A leucine on a helix, flanked by asparagines, a serine and a lysine, marks this site on a DNA-binding CsgD family transcriptional regulator from Sphingomonas.

The target sequence, possibly one domain of the protein: MNFYPNVRLTSREEEVCRLVIKGLSAAEIGHCLGISARTVDQHCNNVSLKLGSENRAHMVAHLLVRGLIVITTADL

The starting binder, a nanobody: QVQLVESGGGLVQAGGSLRLSCAASGFTFSSSVMGWYRQAPGKQRELVAAISDDGDTNYADFVKGRFTISRGNAKNTVYLQMNSLSVEDTAVYYCATFLNDEETGRQRRYWGQGTQVTVSS

Predicted complex (target, then binder):
Amino acid sequence: MNFYPNVRLTSREEEVCRLVIKGLSAAEIGHCLGISARTVDQHCNNVSLKLGSENRAHMVAHLLVRGLIVITTADL
Amino acid sequence: QVQLVESGGGLVQAGGSLRLSCAASGFTFSSSVMGWYRQAPGKQRELVAAISDDGDTNYADFVKGRFTISRGNAKNTVYLQMNSLSVEDTAVYYCATFLNDEETGRQRRYWGQGTQVTVSS
Repeated sequence: MNFYPNVRLTSREEEVCRLVIKGLSAAEIGHCLGISARTVDQHCNNVSLKLGSENRAHMVAHLLVRGLIVITTADL
Repeated sequence: QVQLVESGGGLVQAGGSLRLSCAASGFTFSSSVMGWYRQAPGKQRELVAAISDDGDTNYADFVKGRFTISRGNAKNTVYLQMNSLSVEDTAVYYCATFLNDEETGRQRRYWGQGTQVTVSS
């Protein structure tokens, strides 16, 4: 049975994850946020480990199912 | 080649303590998130604790202040101090990290071999 621990995203982690969900690459996210692609990857890896996800796609599923990021059709 | 080697598991009586260690090699440890997962018989692996490269920590709710994750960047080692153990903590404990492929940028999780923790009543 899956357990969903309380996971906190930092402000920067949330910003990165919202852009991942929109389909941007690490380089594109870095340009948007004024940080390096490596720093974007570090944020994603922190989030993925906190969530217990297997990979980035699974990270996105966790973010949405747990309600950590809420999206609408305007985000598509 | 990424290697994660856990140690410190064993048999302990309820209420006791253990300290797990995970020695890491094959990647830049100081810039990587590290974590501990566990898997009890018949259950899926579940996160126990995570520590980011800058030292921020996150714990599963069942930990309830009993465990502490820490890292020694000079020794390329992540630790899990486990106190007030109960039989429900019996599991194989795994060290884990996420890294990115330099060329593709794809996220990949890496596991250690696991160390058995058995708590007797």

Numbering runs sequentially along each chain rather than by an antibody scheme. All structures and outcomes came from computational prediction, and none was confirmed by experiment.

That leucine, the target's Leu49, initially lay against the binder's Val33, Tyr37, Ala50 and Phe98. Each trial made one swap in the current lead, the best design up to that point.

Trial 1, R109M in CDR3, was predicted to stabilize the complex. Arginine had formed a salt bridge with the target's Glu54 and a hydrogen bond to the Ser53 backbone. Methionine gave up both and settled against Leu49 and Gly52. Covering this nonpolar patch was probably worth more than polar bonds that compete with water. The swap was kept.

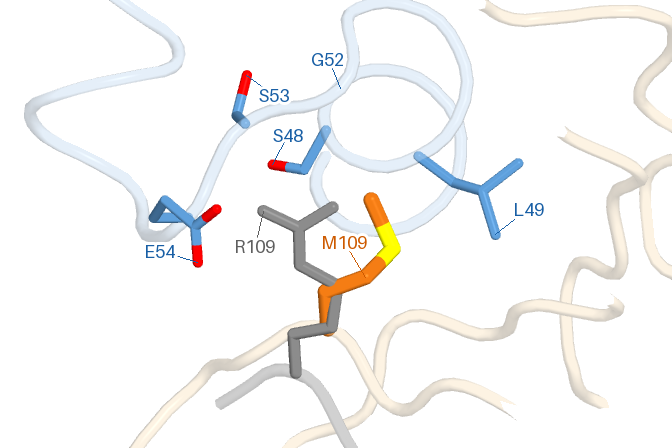
R109M near Leu49, Gly52 and Glu54, with the old side chain gray, the new one orange and target residues blue. In every panel, a dashed line is a polar contact in that particular model; the text goes by what most predictions agree on, which may be fewer bonds.

In trial 2, T97Q at the base of CDR3, computed binding went down sharply. Both side chains only grazed the target's Leu49. Elsewhere, contacts shifted, and the binder lost its links to the target's Gln42 and Asn6. The longer side chain may have disturbed the nanobody's seating, but its own contacts did not explain the loss.

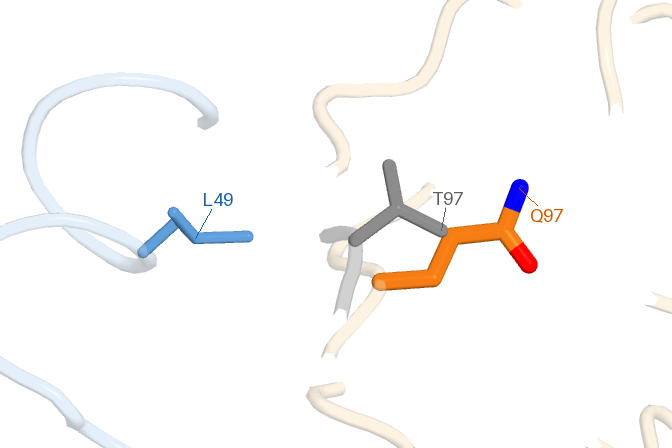
T97Q beside the target's Leu49.

Trial 3, D56E in CDR2, was predicted to be harmless. Either acid merely brushed the target's Thr10, and the charge was preserved. With no gain, Asp56 stayed.

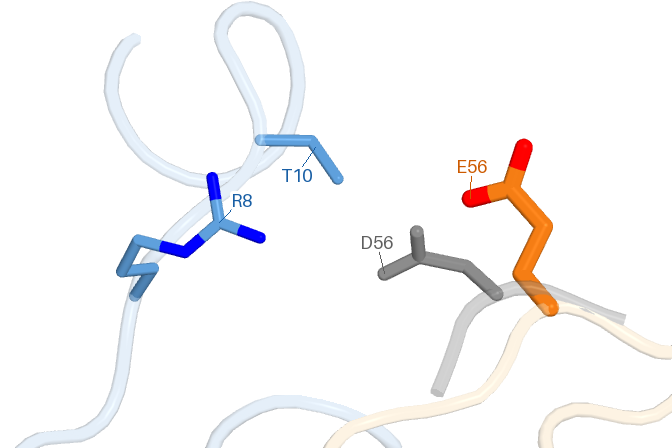
D56E with the target's Arg8 and Thr10.

The CDR2 swap N58L, trial 4, was expected to reduce affinity. In the current lead, asparagine hydrogen-bonded to the target backbone at Asn6 and Arg8 and rested against Lys50. Leucine kept only the Lys50 contact, which suggested that the amide's bonds mattered.

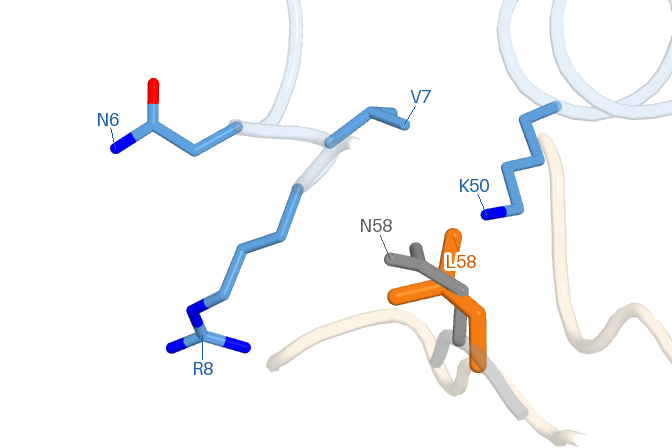
N58L among the target's Asn6, Val7, Arg8 and Lys50.

Trial 5, Q107W in CDR3, was inferior by the score. Glutamine had hydrogen-bonded to the target's Arg56. Tryptophan spread across Asp41, Asn45 and Arg56 without that bond, and the binder's Phe98 came away from the target's Leu49. A broad ring on these polar residues apparently did not repay the losses.

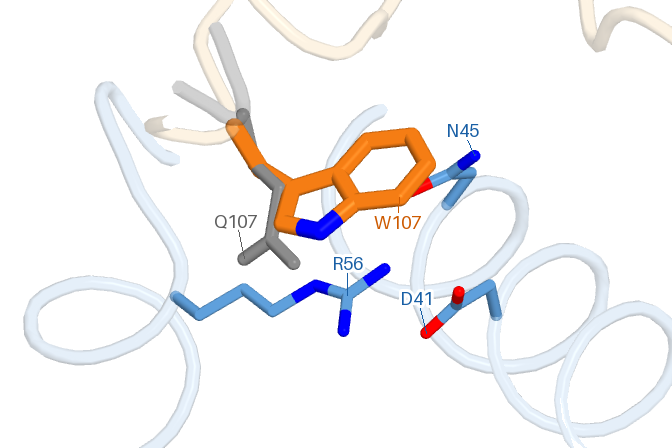
Q107W with the target's Asp41, Asn45 and Arg56.

With S32G in CDR1, trial 6, computed binding hardly moved. Serine had scarcely reached the target's Gln42, and glycine made no lasting contact, so there seemed little to lose. The swap was not kept.

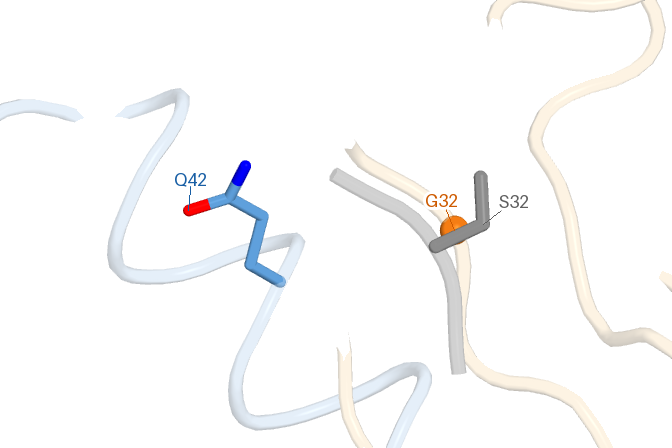
S32G near the target's Gln42.

Trial 7, V33P in CDR1, was expected to enhance affinity. Proline touched the same target residues as valine: Asn45, Asn46 and Leu49. The gains came in CDR2, where Ser52 now met the target's Asn46, Asp53 hydrogen-bonded to it, and Ala50 reached the target's Lys50, although the binder's Ser31 lost its backbone bond to the target's Gln42. Proline restricts the backbone and may have helped the neighboring loop seat closely. It joined Met109 in the current lead.

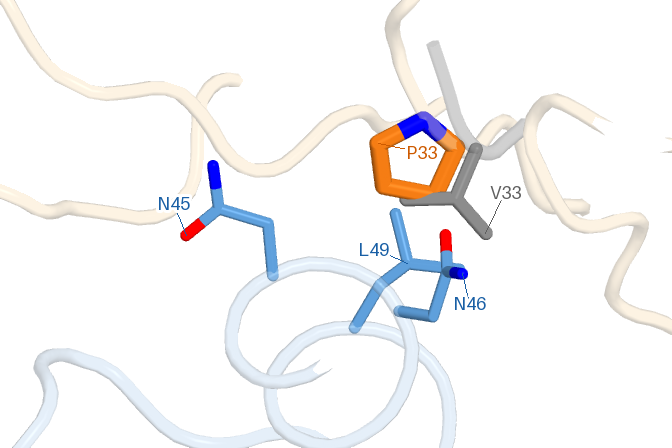
V33P against the target's Asn45, Asn46 and Leu49.

Trial 8, G35P at the end of CDR1, was predicted to destabilize the complex severely. Glycine had lain just within reach of the target's Leu49, whereas the proline variant could not be placed reliably on the target. No contacts were available to explain this, though proline lacks a backbone NH and may have disrupted the strand.

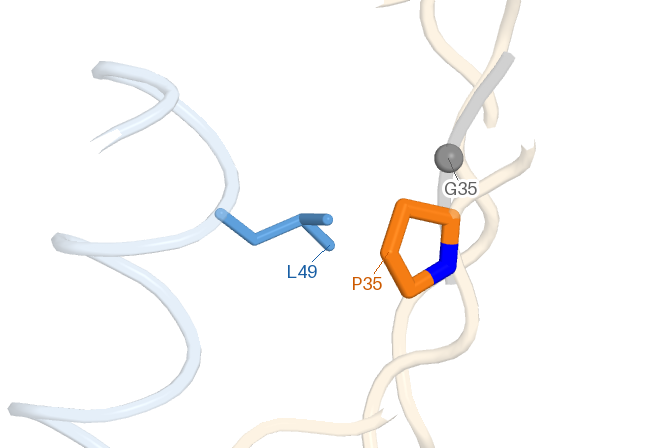
G35P near the target's Leu49.

N58R in CDR2, trial 9, was predicted to be very harmful. Asparagine had bonded to the backbone of the target's Arg8, and with arginine no dependable binding arrangement emerged. A long, positive side chain plausibly fitted poorly near Arg8 and Lys50, both positive themselves.

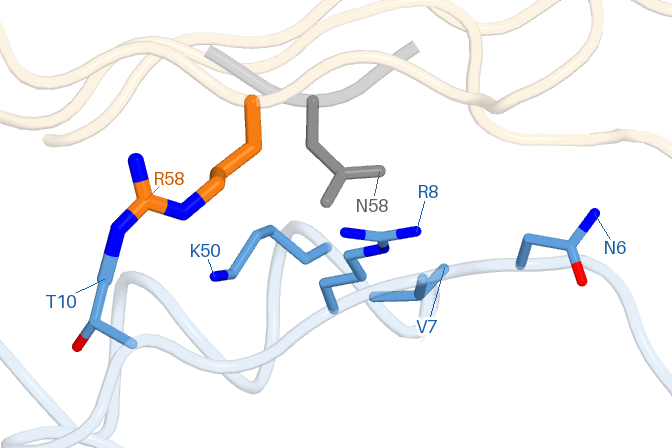
N58R with the target's Asn6, Arg8, Thr10 and Lys50.

Trial 10 restored the original CDR3 arginine with M109R, and computed binding went down steeply. The salt bridge to the target's Glu54 returned, along with backbone bonds to Gly52 and Ser53, but methionine's packing against Leu49 and Gly52 vanished. As in trial 1, nonpolar cover appeared to outweigh charge pairing here.

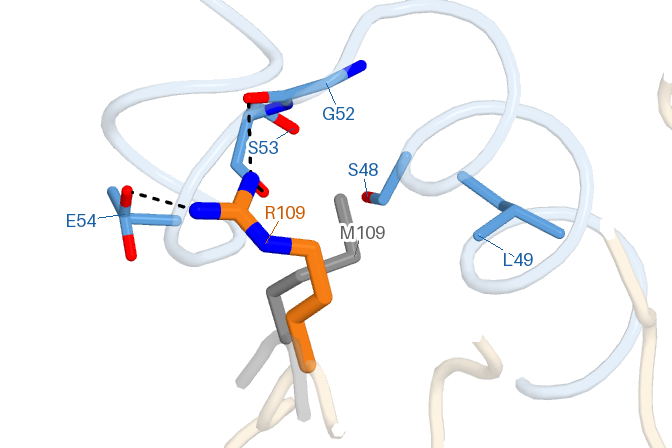
M109R beside the target's Leu49, Gly52, Ser53 and Glu54.

At the same position, M109Q in trial 11 was far inferior by the score. Glutamine left the target's Leu49 and only skimmed Gly52, Ser53 and Glu54. Because glutamine is about as long as methionine, the comparison pointed to nonpolar character as the useful property. Met109 remained.

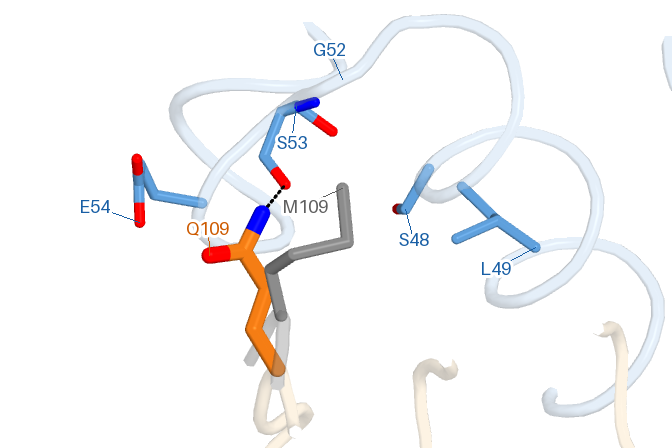
M109Q beside the target's Leu49, Gly52, Ser53 and Glu54.

Trial 12, N58G, was expected to reduce affinity greatly. Glycine lost the bond to the target's Arg8 backbone, and its CDR2 neighbors Ala50 and Ser52 parted from the target's Lys50 and Asn46. Nonpolar, positive and absent side chains had all fared worse, suggesting a need for a compact hydrogen-bonding group.

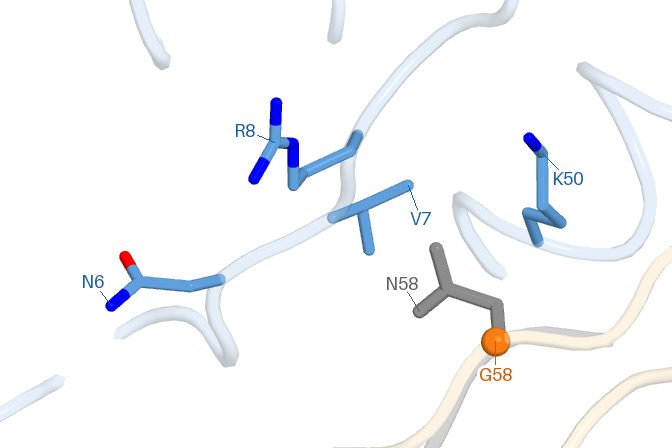
N58G among the target's Asn6, Val7, Arg8 and Lys50.

S31A in CDR1, trial 13, was predicted to be neutral. Serine had made glancing contact with the target's Arg38 and Gln42, and alanine with Gln42 alone. The hydroxyl seemed dispensable, but the current lead stayed unchanged.

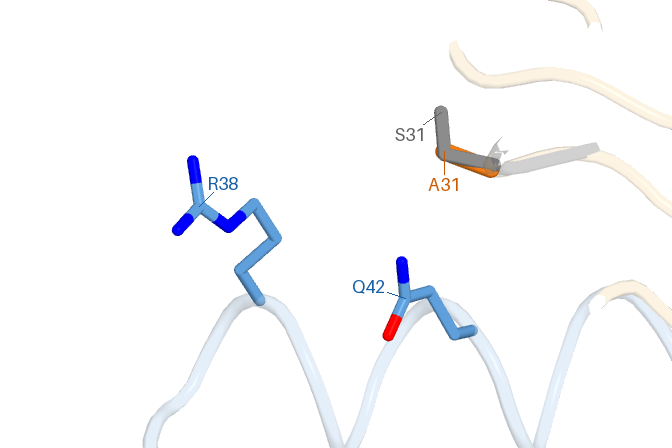
S31A near the target's Arg38 and Gln42.

Trial 14, Q107F in CDR3, left computed binding about level. Phenylalanine traded the hydrogen bond to the target's Arg56 for contact with Asp41, Asn45 and Arg56. Unlike tryptophan, it cost no contacts elsewhere, perhaps explaining the even exchange. Gln107 was retained.

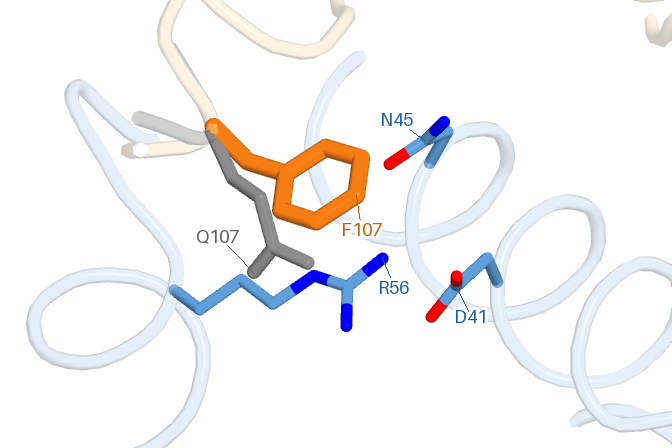
Q107F with the target's Asp41, Asn45 and Arg56.

Trial 15, F98V in CDR3, was predicted to be helpful. Valine kept phenylalanine's contacts with the target's Asn45, Ser48 and Leu49 but no longer reached Asn55. Meanwhile the binder's Asn100 met the target's Asp41, and Gln107 gained a hydrogen bond to the target's Ser48. Removing the ring may have let the loop approach the helix. Val98 was carried forward.

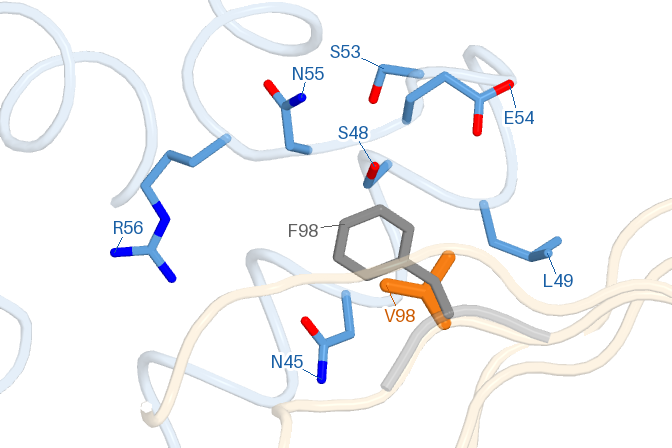
F98V facing the target's Asn45, Ser48, Leu49 and Asn55.

Trial 16 repeated Q107F, now alongside Val98, and was predicted to destabilize the complex. Phenylalanine lay against the target's Ser48, Glu54, Asn55, Arg56 and Met59, but sacrificed hydrogen bonds to both Ser48 and Arg56. A previously neutral swap had probably become costly because glutamine now had more to lose.

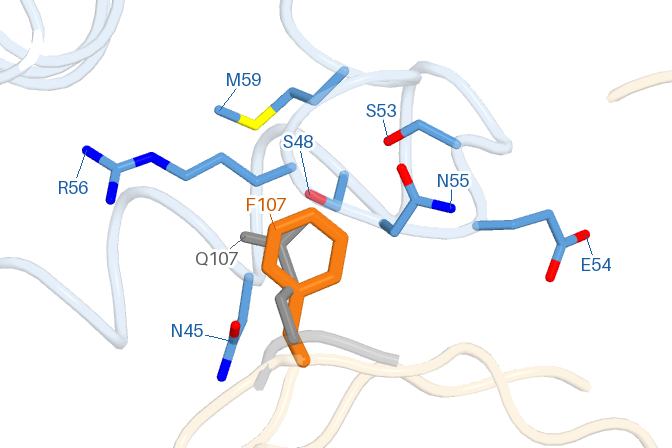
Q107F with the target's Ser48, Glu54, Asn55, Arg56 and Met59.

With A50W in CDR2, trial 17, computed binding went far down. Alanine had lightly touched the target's Leu49 and Lys50. Tryptophan pressed against Lys50, while the binder's Ser52 and Asp53 lost the target's Asn46, and Asp56 lost its salt bridge to the target's Arg8. The bulky ring likely pushed CDR2 away.

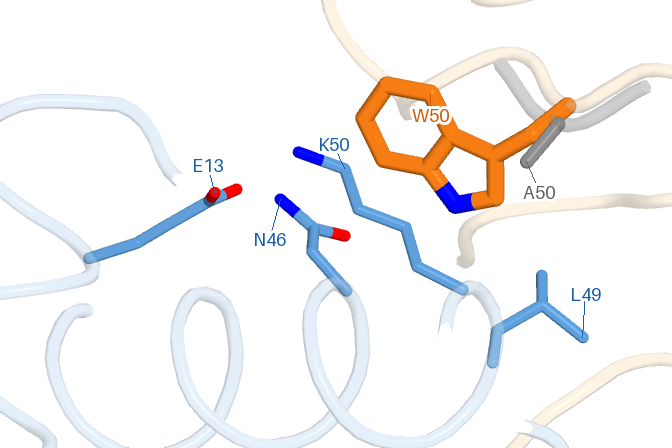
A50W near the target's Glu13, Asn46, Leu49 and Lys50.

The best design was V33P+F98V+R109M, far superior to the start by the score and with a confidently predicted interface.

Its sequence: QVQLVESGGGLVQAGGSLRLSCAASGFTFSSSPMGWYRQAPGKQRELVAAISDDGDTNYADFVKGRFTISRGNAKNTVYLQMNSLSVEDTAVYYCATVLNDEETGRQRMYWGQGTQVTVSS

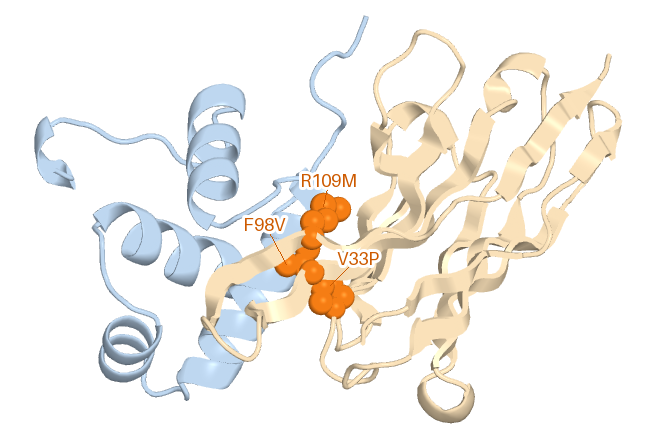
The whole final complex, with the target pale blue, the binder pale orange and the side chains of V33P+F98V+R109M as orange spheres.

For this target, the predictions favored modestly sized nonpolar side chains around its Leu49, supplied by the binder's Pro33, Val98 and Met109. They also favored polar partners around that center. In binder-to-target order, Tyr37 bonded to the backbone of Leu49 and Gly52, Asp53 to Asn46, Asn58 to the backbone of Asn6 and Arg8, Asn100 to Asn45, and Gln107 to Ser48 and Arg56, while Asp56 paired with Arg8. Among these, the swaps gave direct support to the amides at binder positions 58 and 107.

Small changes at binder positions 31, 32 and 56 were tolerated. The predictions disfavored arginine or glutamine at 109, leucine, arginine or glycine at 58, tryptophan at 50 or 107, proline at 35, glutamine at 97, and phenylalanine at 107 once valine occupied 98.